The surface this binder covers is a stretch of β-sheet with exposed hydrophobic side chains, bordered by loops and short helical segments that carry several acidic residues. It belongs to a phage tail terminator family protein from Erysipelotrichales, and the sequence used may be only one domain of that protein.

Target sequence: MRYSMINEIMDAIAIKLHEVYGDEYEIHQNDIKQGLQEPCFLITLIDSEKENLLNLRSKRLLPFDILFFSSSGKNQCHSVSDTLMNELDMIKCIDGDLLHGTKMRSEIIDDVLHFFVSFNYIAVVKEEETGSMETLEVSSNTKE

The binder is a 93-residue minibinder that lays its third and fourth helices across this surface.

Starting design: SDLSPETREKIRQGGARQVAALEALRERYGIDNPAMSRLLELQREAEEKGSASAREVLRTFIDLGASLSNEDAAEELRRLFQRYLEDYYRALQ

The predicted pose of the binder on its target:
Amino acid sequence: MRYSMINEIMDAIAIKLHEVYGDEYEIHQNDIKQGLQEPCFLITLIDSEKENLLNLRSKRLLPFDILFFSSSGKNQCHSVSDTLMNELDMIKCIDGDLLHGTKMRSEIIDDVLHFFVSFNYIAVVKEEETGSMETLEVSSNTKE
Amino acid sequence: SDLSPETREKIRQGGARQVAALEALRERYGIDNPAMSRLLELQREAEEKGSASAREVLRTFIDLGASLSNEDAAEELRRLFQRYLEDYYRALQ
Repeated sequence: MRYSMINEIMDAIAIKLHEVYGDEYEIHQNDIKQGLQEPCFLITLIDSEKENLLNLRSKRLLPFDILFFSSSGKNQCHSVSDTLMNELDMIKCIDGDLLHGTKMRSEIIDDVLHFFVSFNYIAVVKEEETGSMETLEVSSNTKE
Repeated sequence: SDLSPETREKIRQGGARQVAALEALRERYGIDNPAMSRLLELQREAEEKGSASAREVLRTFIDLGASLSNEDAAEELRRLFQRYLEDYYRALQ
């Protein structure tokens, strides 16, 4: 079983939300089967993009939509949005890698906050002709 | 809250795709429940009017997902939910 970088980043987002809010809000990841009790977060991946770089490296762009289903209306959404703008600037994966949140934008629609944020990572693609290595090495963009 | 003609057209097109996919999902798995009917109603509204309540659509997707015991149907619904979010995001650009 392979643990994808997407799952690591989703876990890191969930951990950050829990660090900020404790048990105040339920946090759901990419799953609509359980039903939701408002107020709550739902972490979803919108789309994934790949950009090839030199030397067998590729840049993976992971745009997330972090939904917040408010029970108290637009002011609660604004408060959560402001907090996420600050707190998702940097998240930490389980392996200790730090990822910068970029391209942050929020929309409040019918008392649902859509908080958009992207996390990027660079994967090294190995050129193995036989006995291929299915594992990609990943580095995080933690400092410039 | 007046949407541009371009945004309304994208929402109409997204609604049409959602109606087609949801009808296929319903037929394939024999889904007969109020959440499916409501979701189809909302997506038909989006197709016809170029708008529908985003919160009601999102809530109804979630209600439908919670009601499905068939794992394959639930996974197909999750993919449709993801496509809805992508289409909606792009329409609002």

Nothing here has been tested at the bench, and all structures and binding outcomes are a model's predictions. Every replacement is in the binder, and each variant is made from and compared with the reference, meaning the best design so far. The starting design is the first reference.

## Variant 1: R55N and Y89Q

Carrying R55N and Y89Q, the binder is predicted to interact with the target more weakly than the reference does. On binder helix 3, Arg55 forms a salt bridge with target Glu38 and hydrogen bonds to the target backbone at Ser70, Asp110 and Asp111. On helix 4, Tyr89 rests against target Phe116. Asparagine probably lacks the reach and charge for arginine's role, but the variant cannot be placed reliably, and either replacement could be responsible.

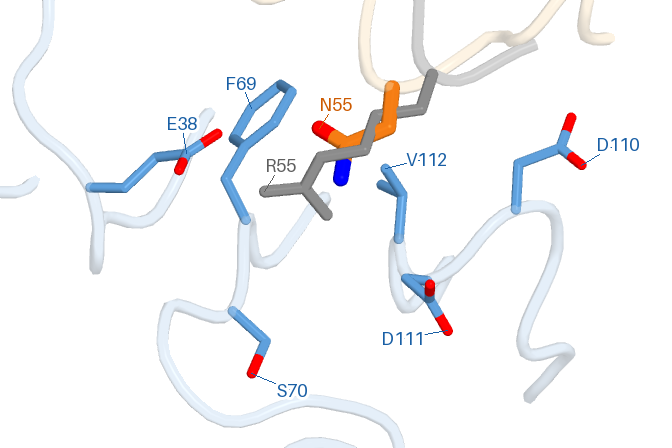
R55N beside target Glu38, Ser70 and Asp110, with the old side chain in gray, the new one in orange and target residues in blue. Dashes in these pictures mark polar contacts in a single prediction; a bond that most other predictions lack is treated as absent in the text.

## Variant 2: R55E and A66G

The R55E and A66G variant is a weaker predicted binder than the reference. Its position on the target is uncertain, though glutamate would plausibly be repelled by the acidic target residues around binder Arg55. Binder Ala66 only grazes target Ile32 to Gly35, but glycine there could loosen helix 3.

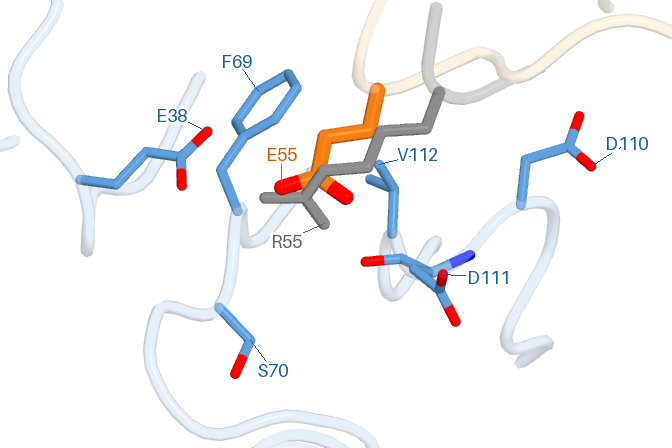
R55E with target Glu38, Asp110 and Asp111.

## Variant 3: R78Q and E86N

In this model, R78Q with E86N appears to leave the binder better at binding the target. On helix 4, Arg78 hardly reaches target Asn30 and Ile32, whereas Gln78 hydrogen bonds to their backbone. Binder Glu86 lies against target Ile46, close to the like charge of Asp47; Asn86 makes little contact but is neutral. New hydrogen bonds, relief of repulsion or both may explain the gain. This variant becomes the reference.

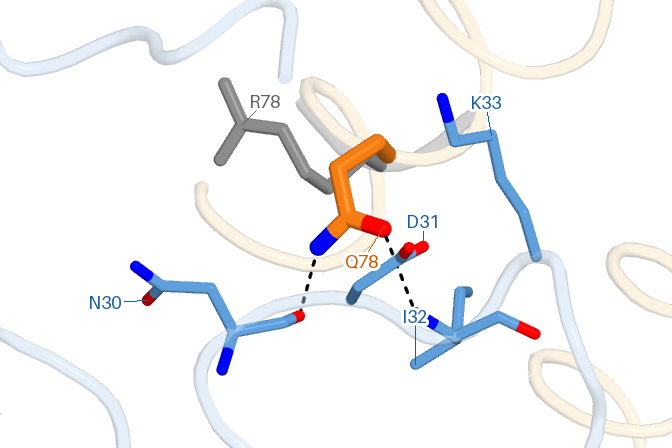
R78Q with target Asn30, Asp31, Ile32 and Lys33.

## Variant 4: L85R and Y89E

For L85R with Y89E, the computed binding verdict is strongly unfavorable. In the reference, helix 4 sets Leu85 against target Thr44 and Tyr89 against target Ile46 and Phe116. The model finds no dependable arrangement for the variant. A likely cost is putting charged side chains against a largely nonpolar part of the sheet.

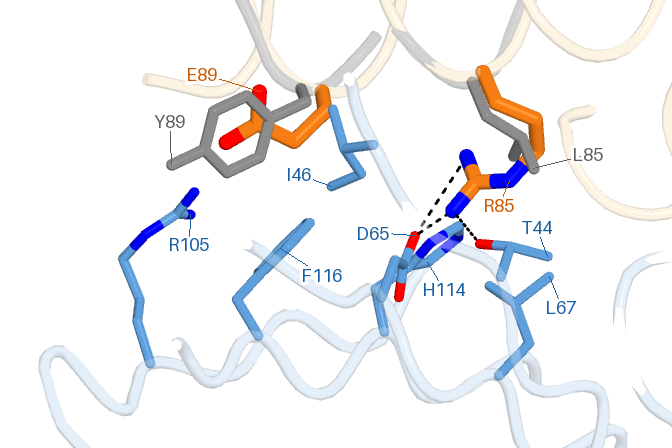
L85R and Y89E with target Thr44, Ile46, Asp65 and Phe116.

## Variant 5: R79I and L85F

If we introduce R79I and L85F, we can expect much looser binding. Binder Arg79, on helix 4, has no lasting contact with the target, so suspicion falls on position 85, where a rigid ring may not fit the space leucine occupies beside target Thr44. Without a trustworthy structure or a separate test of either replacement, this remains an inference.

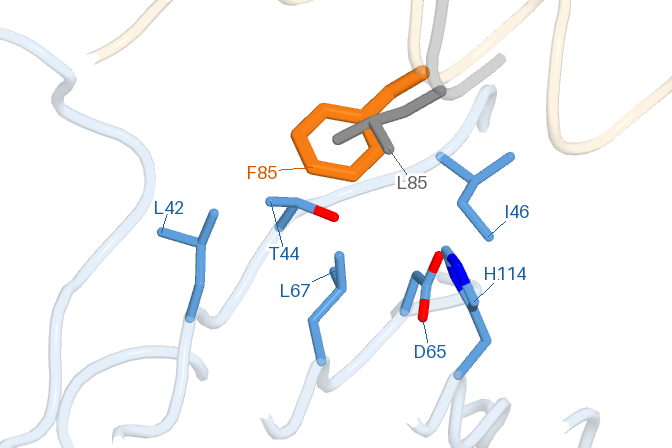
L85F with target Leu42, Thr44 and Leu67.

## Variant 6: R55Q and R79A

With R55Q and R79A, the binder forms a weaker modelled interaction than the reference. Binder Gln55 lies against target Asp110 and Val112, but lacks arginine's salt bridge to Glu38 and its hydrogen bonds to the backbone of Ser70 and Asp111. Binder position 79 makes no consistent contact before or after, so the lost polar network is the likelier cause.

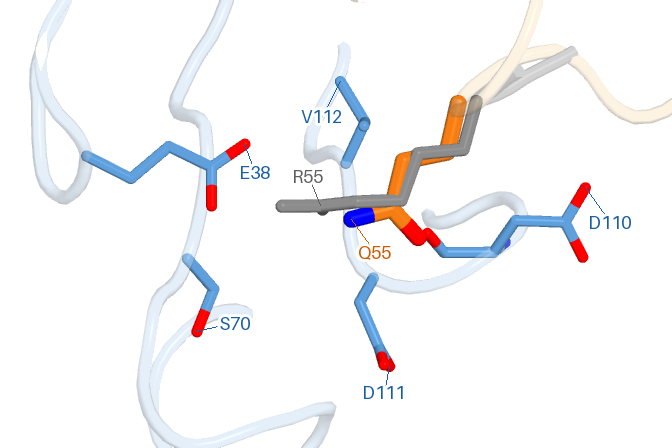
R55Q with target Glu38, Asp110 and Val112.

## Variant 7: A74E and Q78Y

The A74E and Q78Y variant is predicted to be a far weaker binder than the reference. Ala74, early in binder helix 4, only brushes target Lys33, while Gln78 bonds to the target backbone at Asn30 and Ile32. A bulky tyrosine probably cannot reproduce the amide's bonds, although the variant's placement is too uncertain to show this.

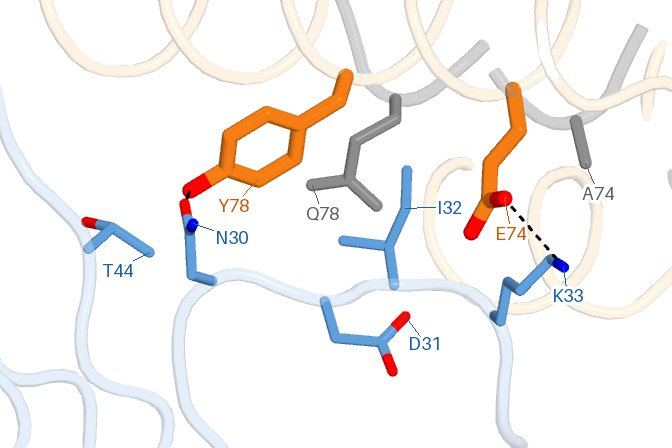
Q78Y and A74E with target Asn30, Ile32 and Lys33.

## Variant 8: A74E and Q82H

In this model, A74E with Q82H appears to leave the binder worse at binding. Binder Glu74 gains a salt bridge with target Lys33. Further along helix 4, His82 keeps glutamine's hydrogen bond to the backbone of target Leu45 and adds one to target Asn30. These contacts do not explain the loss. The drop is smaller than in variant 7, which shares A74E, suggesting that Q78Y does additional harm there.

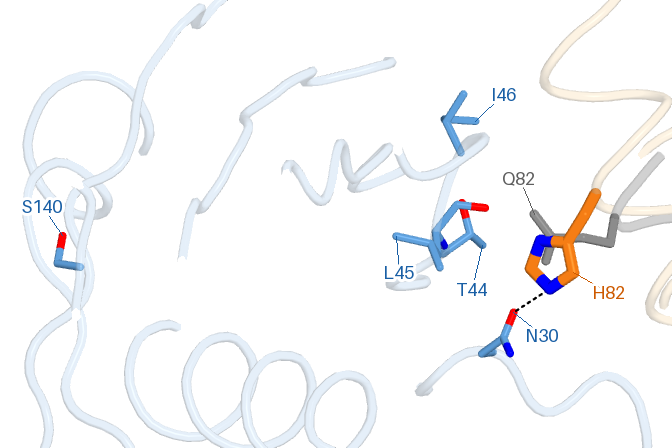
Q82H with target Asn30, Thr44 and Leu45.

## Variant 9: E75D and Y89T

Looking at E75D and Y89T, the predicted verdict is neutral. On helix 4, Asp75 forms a salt bridge with target Lys33 that Glu75 lacks, and Thr89 keeps tyrosine's contacts with target Ile46 and Phe116. Binder Leu77 loses touch with target Ile32. Position 89 may not need a ring if its packing survives, though opposing effects could be cancelling. Neither replacement is kept.

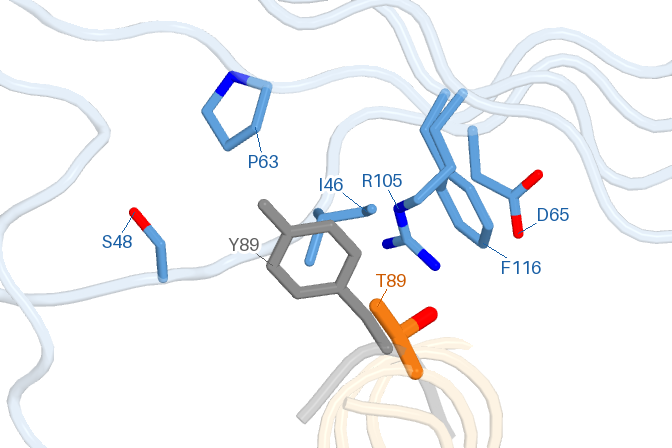
Y89T with target Ile46 and Phe116.

## Variant 10: Q93W

If we introduce Q93W, computed binding holds steady. Gln93, at the binder's C-terminus, scarcely meets target Arg105, while tryptophan settles against it. Indole rings often pair well with arginine, but a contact made by a presumably mobile chain end may be worth little. The reference is unchanged.

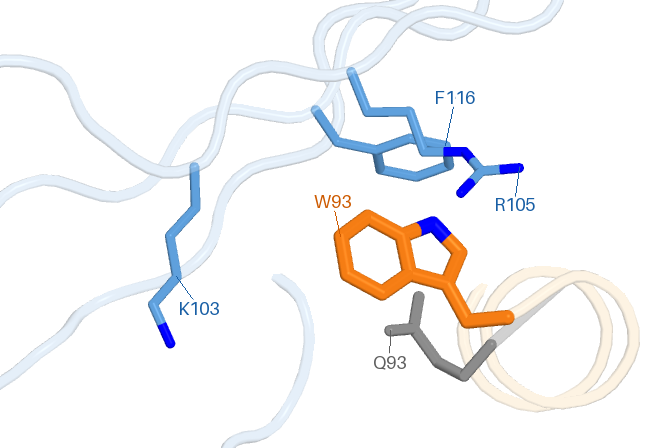
Q93W with target Lys103, Arg105 and Phe116.

## Variant 11: L85R

Carrying L85R alone, the binder has a weaker predicted interaction than the reference. Arginine gives up leucine's contact with target Thr44, reaches Leu67 and forms a salt bridge with Asp65. That ion pair probably fails to repay the cost of taking a charge out of water. The larger loss in variant 4 implies that Y89E adds a penalty of its own.

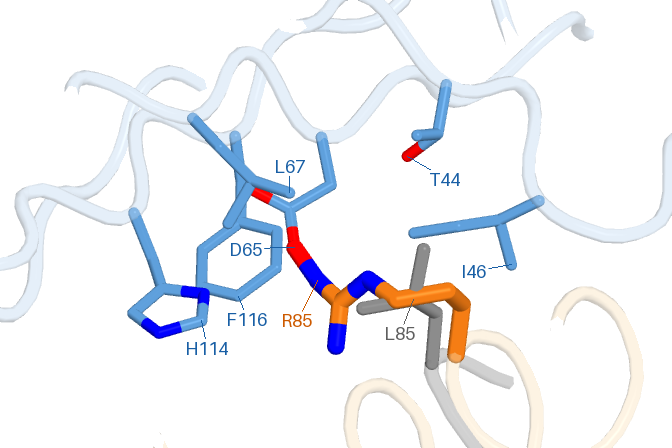
L85R with target Thr44, Asp65 and Leu67.

## Variant 12: A54H

The A54H variant is modelled as a far stronger binder than the reference. At the start of helix 3, Ala54 offers only a hydrogen bond from its backbone to target Asp110. Histidine keeps that bond, fits against target Ile109 and His114, and hydrogen bonds to His114. The ring seems to fill unused space while supplying a polar partner, outweighing a lost contact between binder Leu77 and target Ile32. A54H joins the reference.

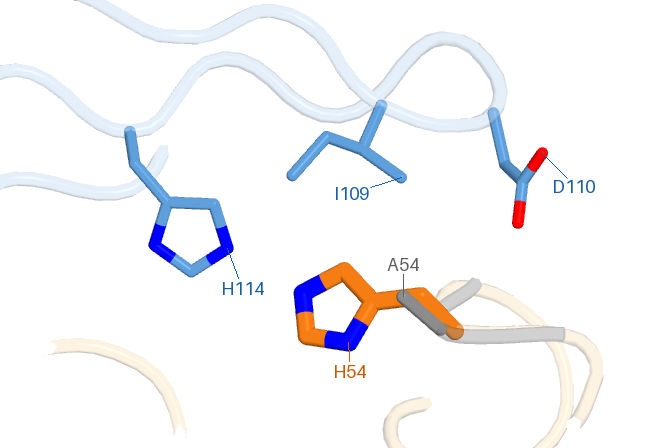
A54H with target Ile109, Asp110 and His114.

## Variant 13: I62F

In this model, I62F appears to leave the binder no better or worse at binding. From helix 3, either side chain covers target Ile32, Gly35 and Leu36, but phenylalanine trades target Phe69 for Leu42. Binder Arg55 picks up Phe69, while hydrogen bonds from binder Arg55 to target Asp110 and from binder Arg59 to target Leu36 disappear. Gains and losses seem to balance, and the reference keeps Ile62.

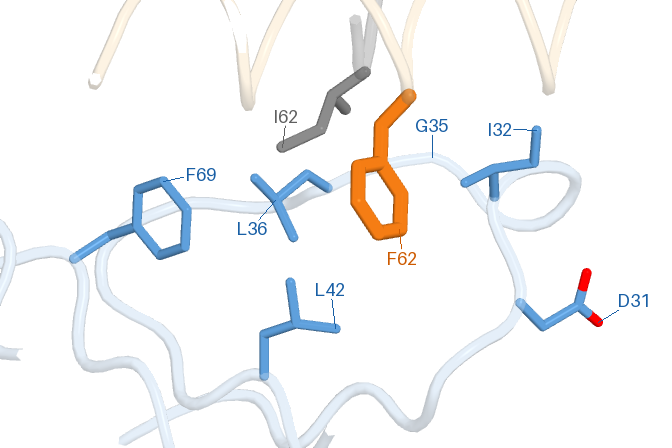
I62F with target Ile32, Leu36, Leu42 and Phe69.

## Variant 14: R55K and Q78K

For R55K with Q78K, the modelled verdict is unfavorable. Binder Lys55 preserves the salt bridge with target Glu38 but not the bonds to the backbone of Ser70 and Asp111. Binder Lys78 still bonds to the backbone of target Asn30 but lets go of Ile32. At both sites, a lone amine seems a poor substitute for a branched polar group, though the effects cannot be separated.

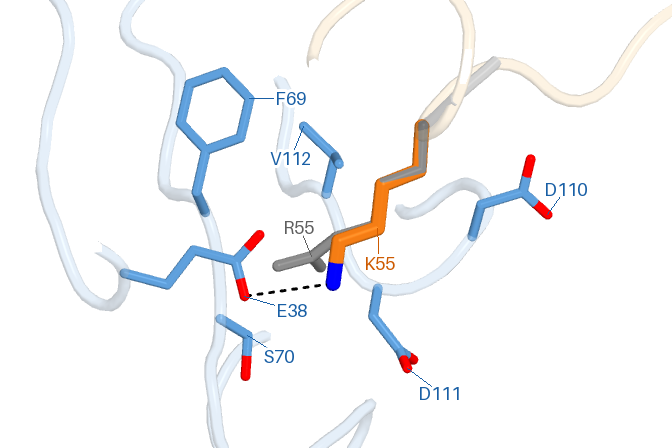
R55K with target Glu38, Ser70 and Asp111.

## Variant 15: S53D and I62F

If we introduce S53D and I62F together, the prediction is tighter binding. Binder Phe62 again reaches target Leu42 in place of Phe69. In the loop before helix 3, Ser53 has only marginal contact with target Asp110, and Asp53 puts a like charge near it, so the contacts do not explain the gain. Since I62F alone is neutral, S53D appears to contribute, perhaps by stabilizing the start of the helix, as aspartate often does. Both replacements enter the reference.

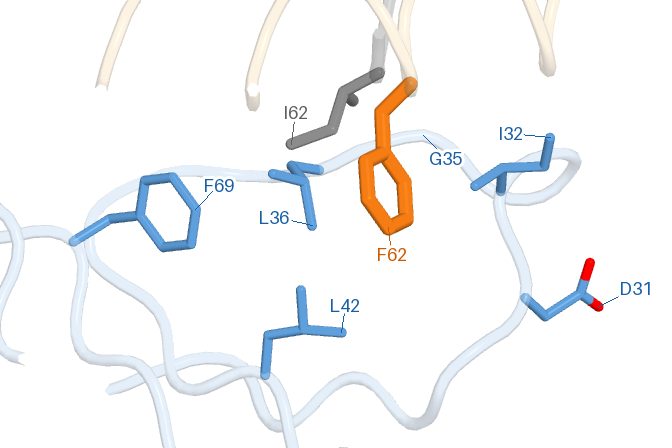
I62F with target Ile32, Gly35, Leu36 and Leu42.

## Variant 16: R90H

Carrying R90H, the binder forms an interaction predicted to match that of the reference. Near the end of helix 4, Arg90 has a salt bridge with target Glu51, whereas histidine hydrogen bonds to target Asp47. One peripheral polar contact apparently serves as well as the other, and Arg90 stays.

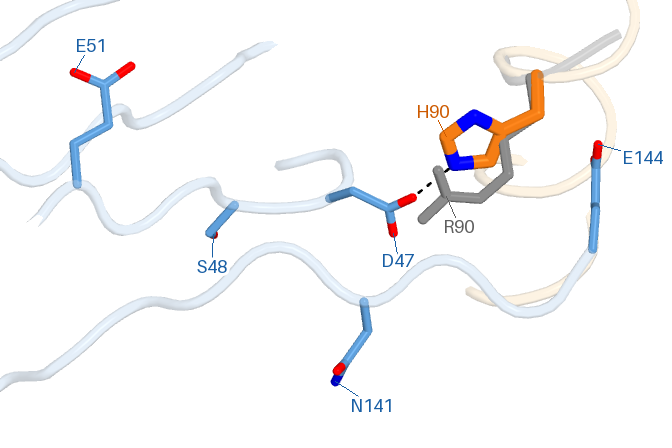
R90H with target Asp47, Ser48 and Glu51.

## Variant 17: Q78F and N86V

The Q78F and N86V variant is expected to bind far more weakly than the reference. In that reference, binder Gln78 hydrogen bonds to target Asn30 and the backbone of Ile32, and binder Asn86 to the backbone of target Asp47. Neither new side chain can form such bonds, which may account for the loss, but the model yields no convincing complex to inspect.

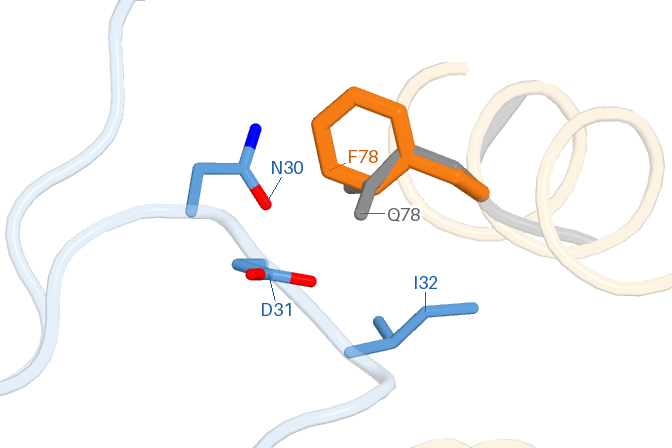
Q78F, laid onto the earlier design's pose, with target Asn30, Asp31 and Ile32.

## Variant 18: F62I and Q93W

In this model, F62I with Q93W appears to leave the binder worse at binding. Binder Ile62 returns from target Leu42 to Phe69, and Trp93 lies against target Arg105 and Phe116. Binder Arg55 and Leu77 lose their packing with target Phe69 and Ile32 respectively, and binder Gln78 loses a hydrogen bond to target Asn30. Phe62 may matter more alongside Asp53, but exchanges at both 62 and 93 are neutral in earlier backgrounds, so the cause is unresolved. The reference stands.

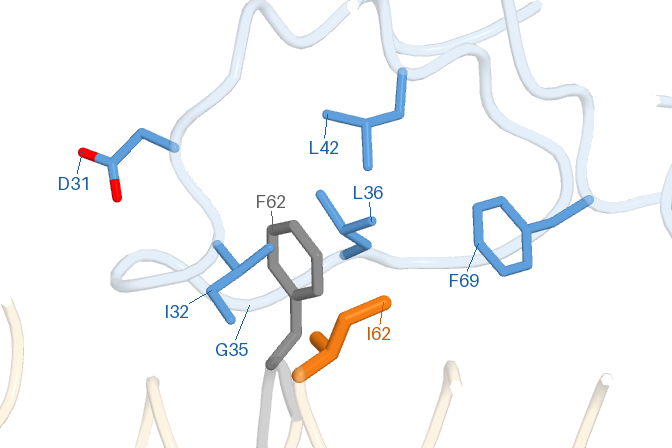
F62I with target Ile32, Leu42 and Phe69.

## What the predictions favor

The best design is variant 15, which carries S53D, A54H, I62F, R78Q and E86N. Its interface is modelled with confidence, and it is predicted to bind far better than the starting design.

Final design: SDLSPETREKIRQGGARQVAALEALRERYGIDNPAMSRLLELQREAEEKGSADHREVLRTFFDLGASLSNEDAAEELQRLFQRYLNDYYRALQ

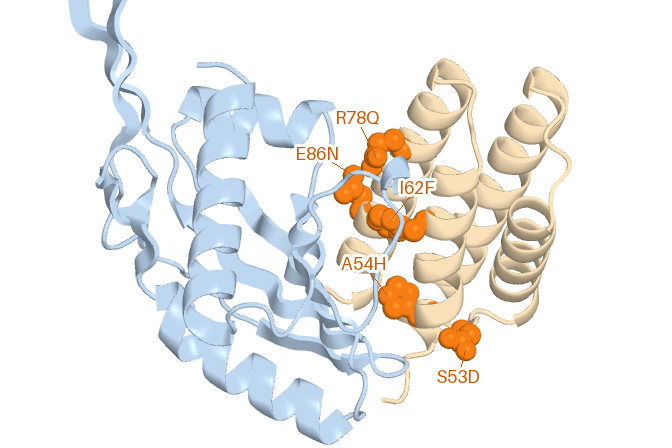
The whole final complex, with the target in pale blue, the binder in pale orange and side chains that differ from the start as orange spheres.

On binder helix 3, the predictions favor histidine at 54, against target Ile109 and His114, which gives the clearest gain from a single replacement. They also favor arginine at 55, which engages both target Glu38 and nearby backbone. Every variant lacking it fares worse, though each carries a second replacement. Binder Asp53 and Phe62 are best kept as a pair.

On binder helix 4, they favor glutamine at 78 for the target backbone around Ile32, a neutral amide at 86 beside target Asp47, leucine at 85, and an uncharged side chain at 89 that can cover target Ile46 and Phe116. Binder Leu58 and Phe81 also sit on the hydrophobic surface but are never varied, while single replacements at 90 and 93 change little.

The results argue against charge at binder positions 85 and 89, aromatic rings at 78 and 85, and counting on an added salt bridge to help. In these predictions, the target prefers well-fitted nonpolar side chains over its sheet and well-placed hydrogen bonds around the edges.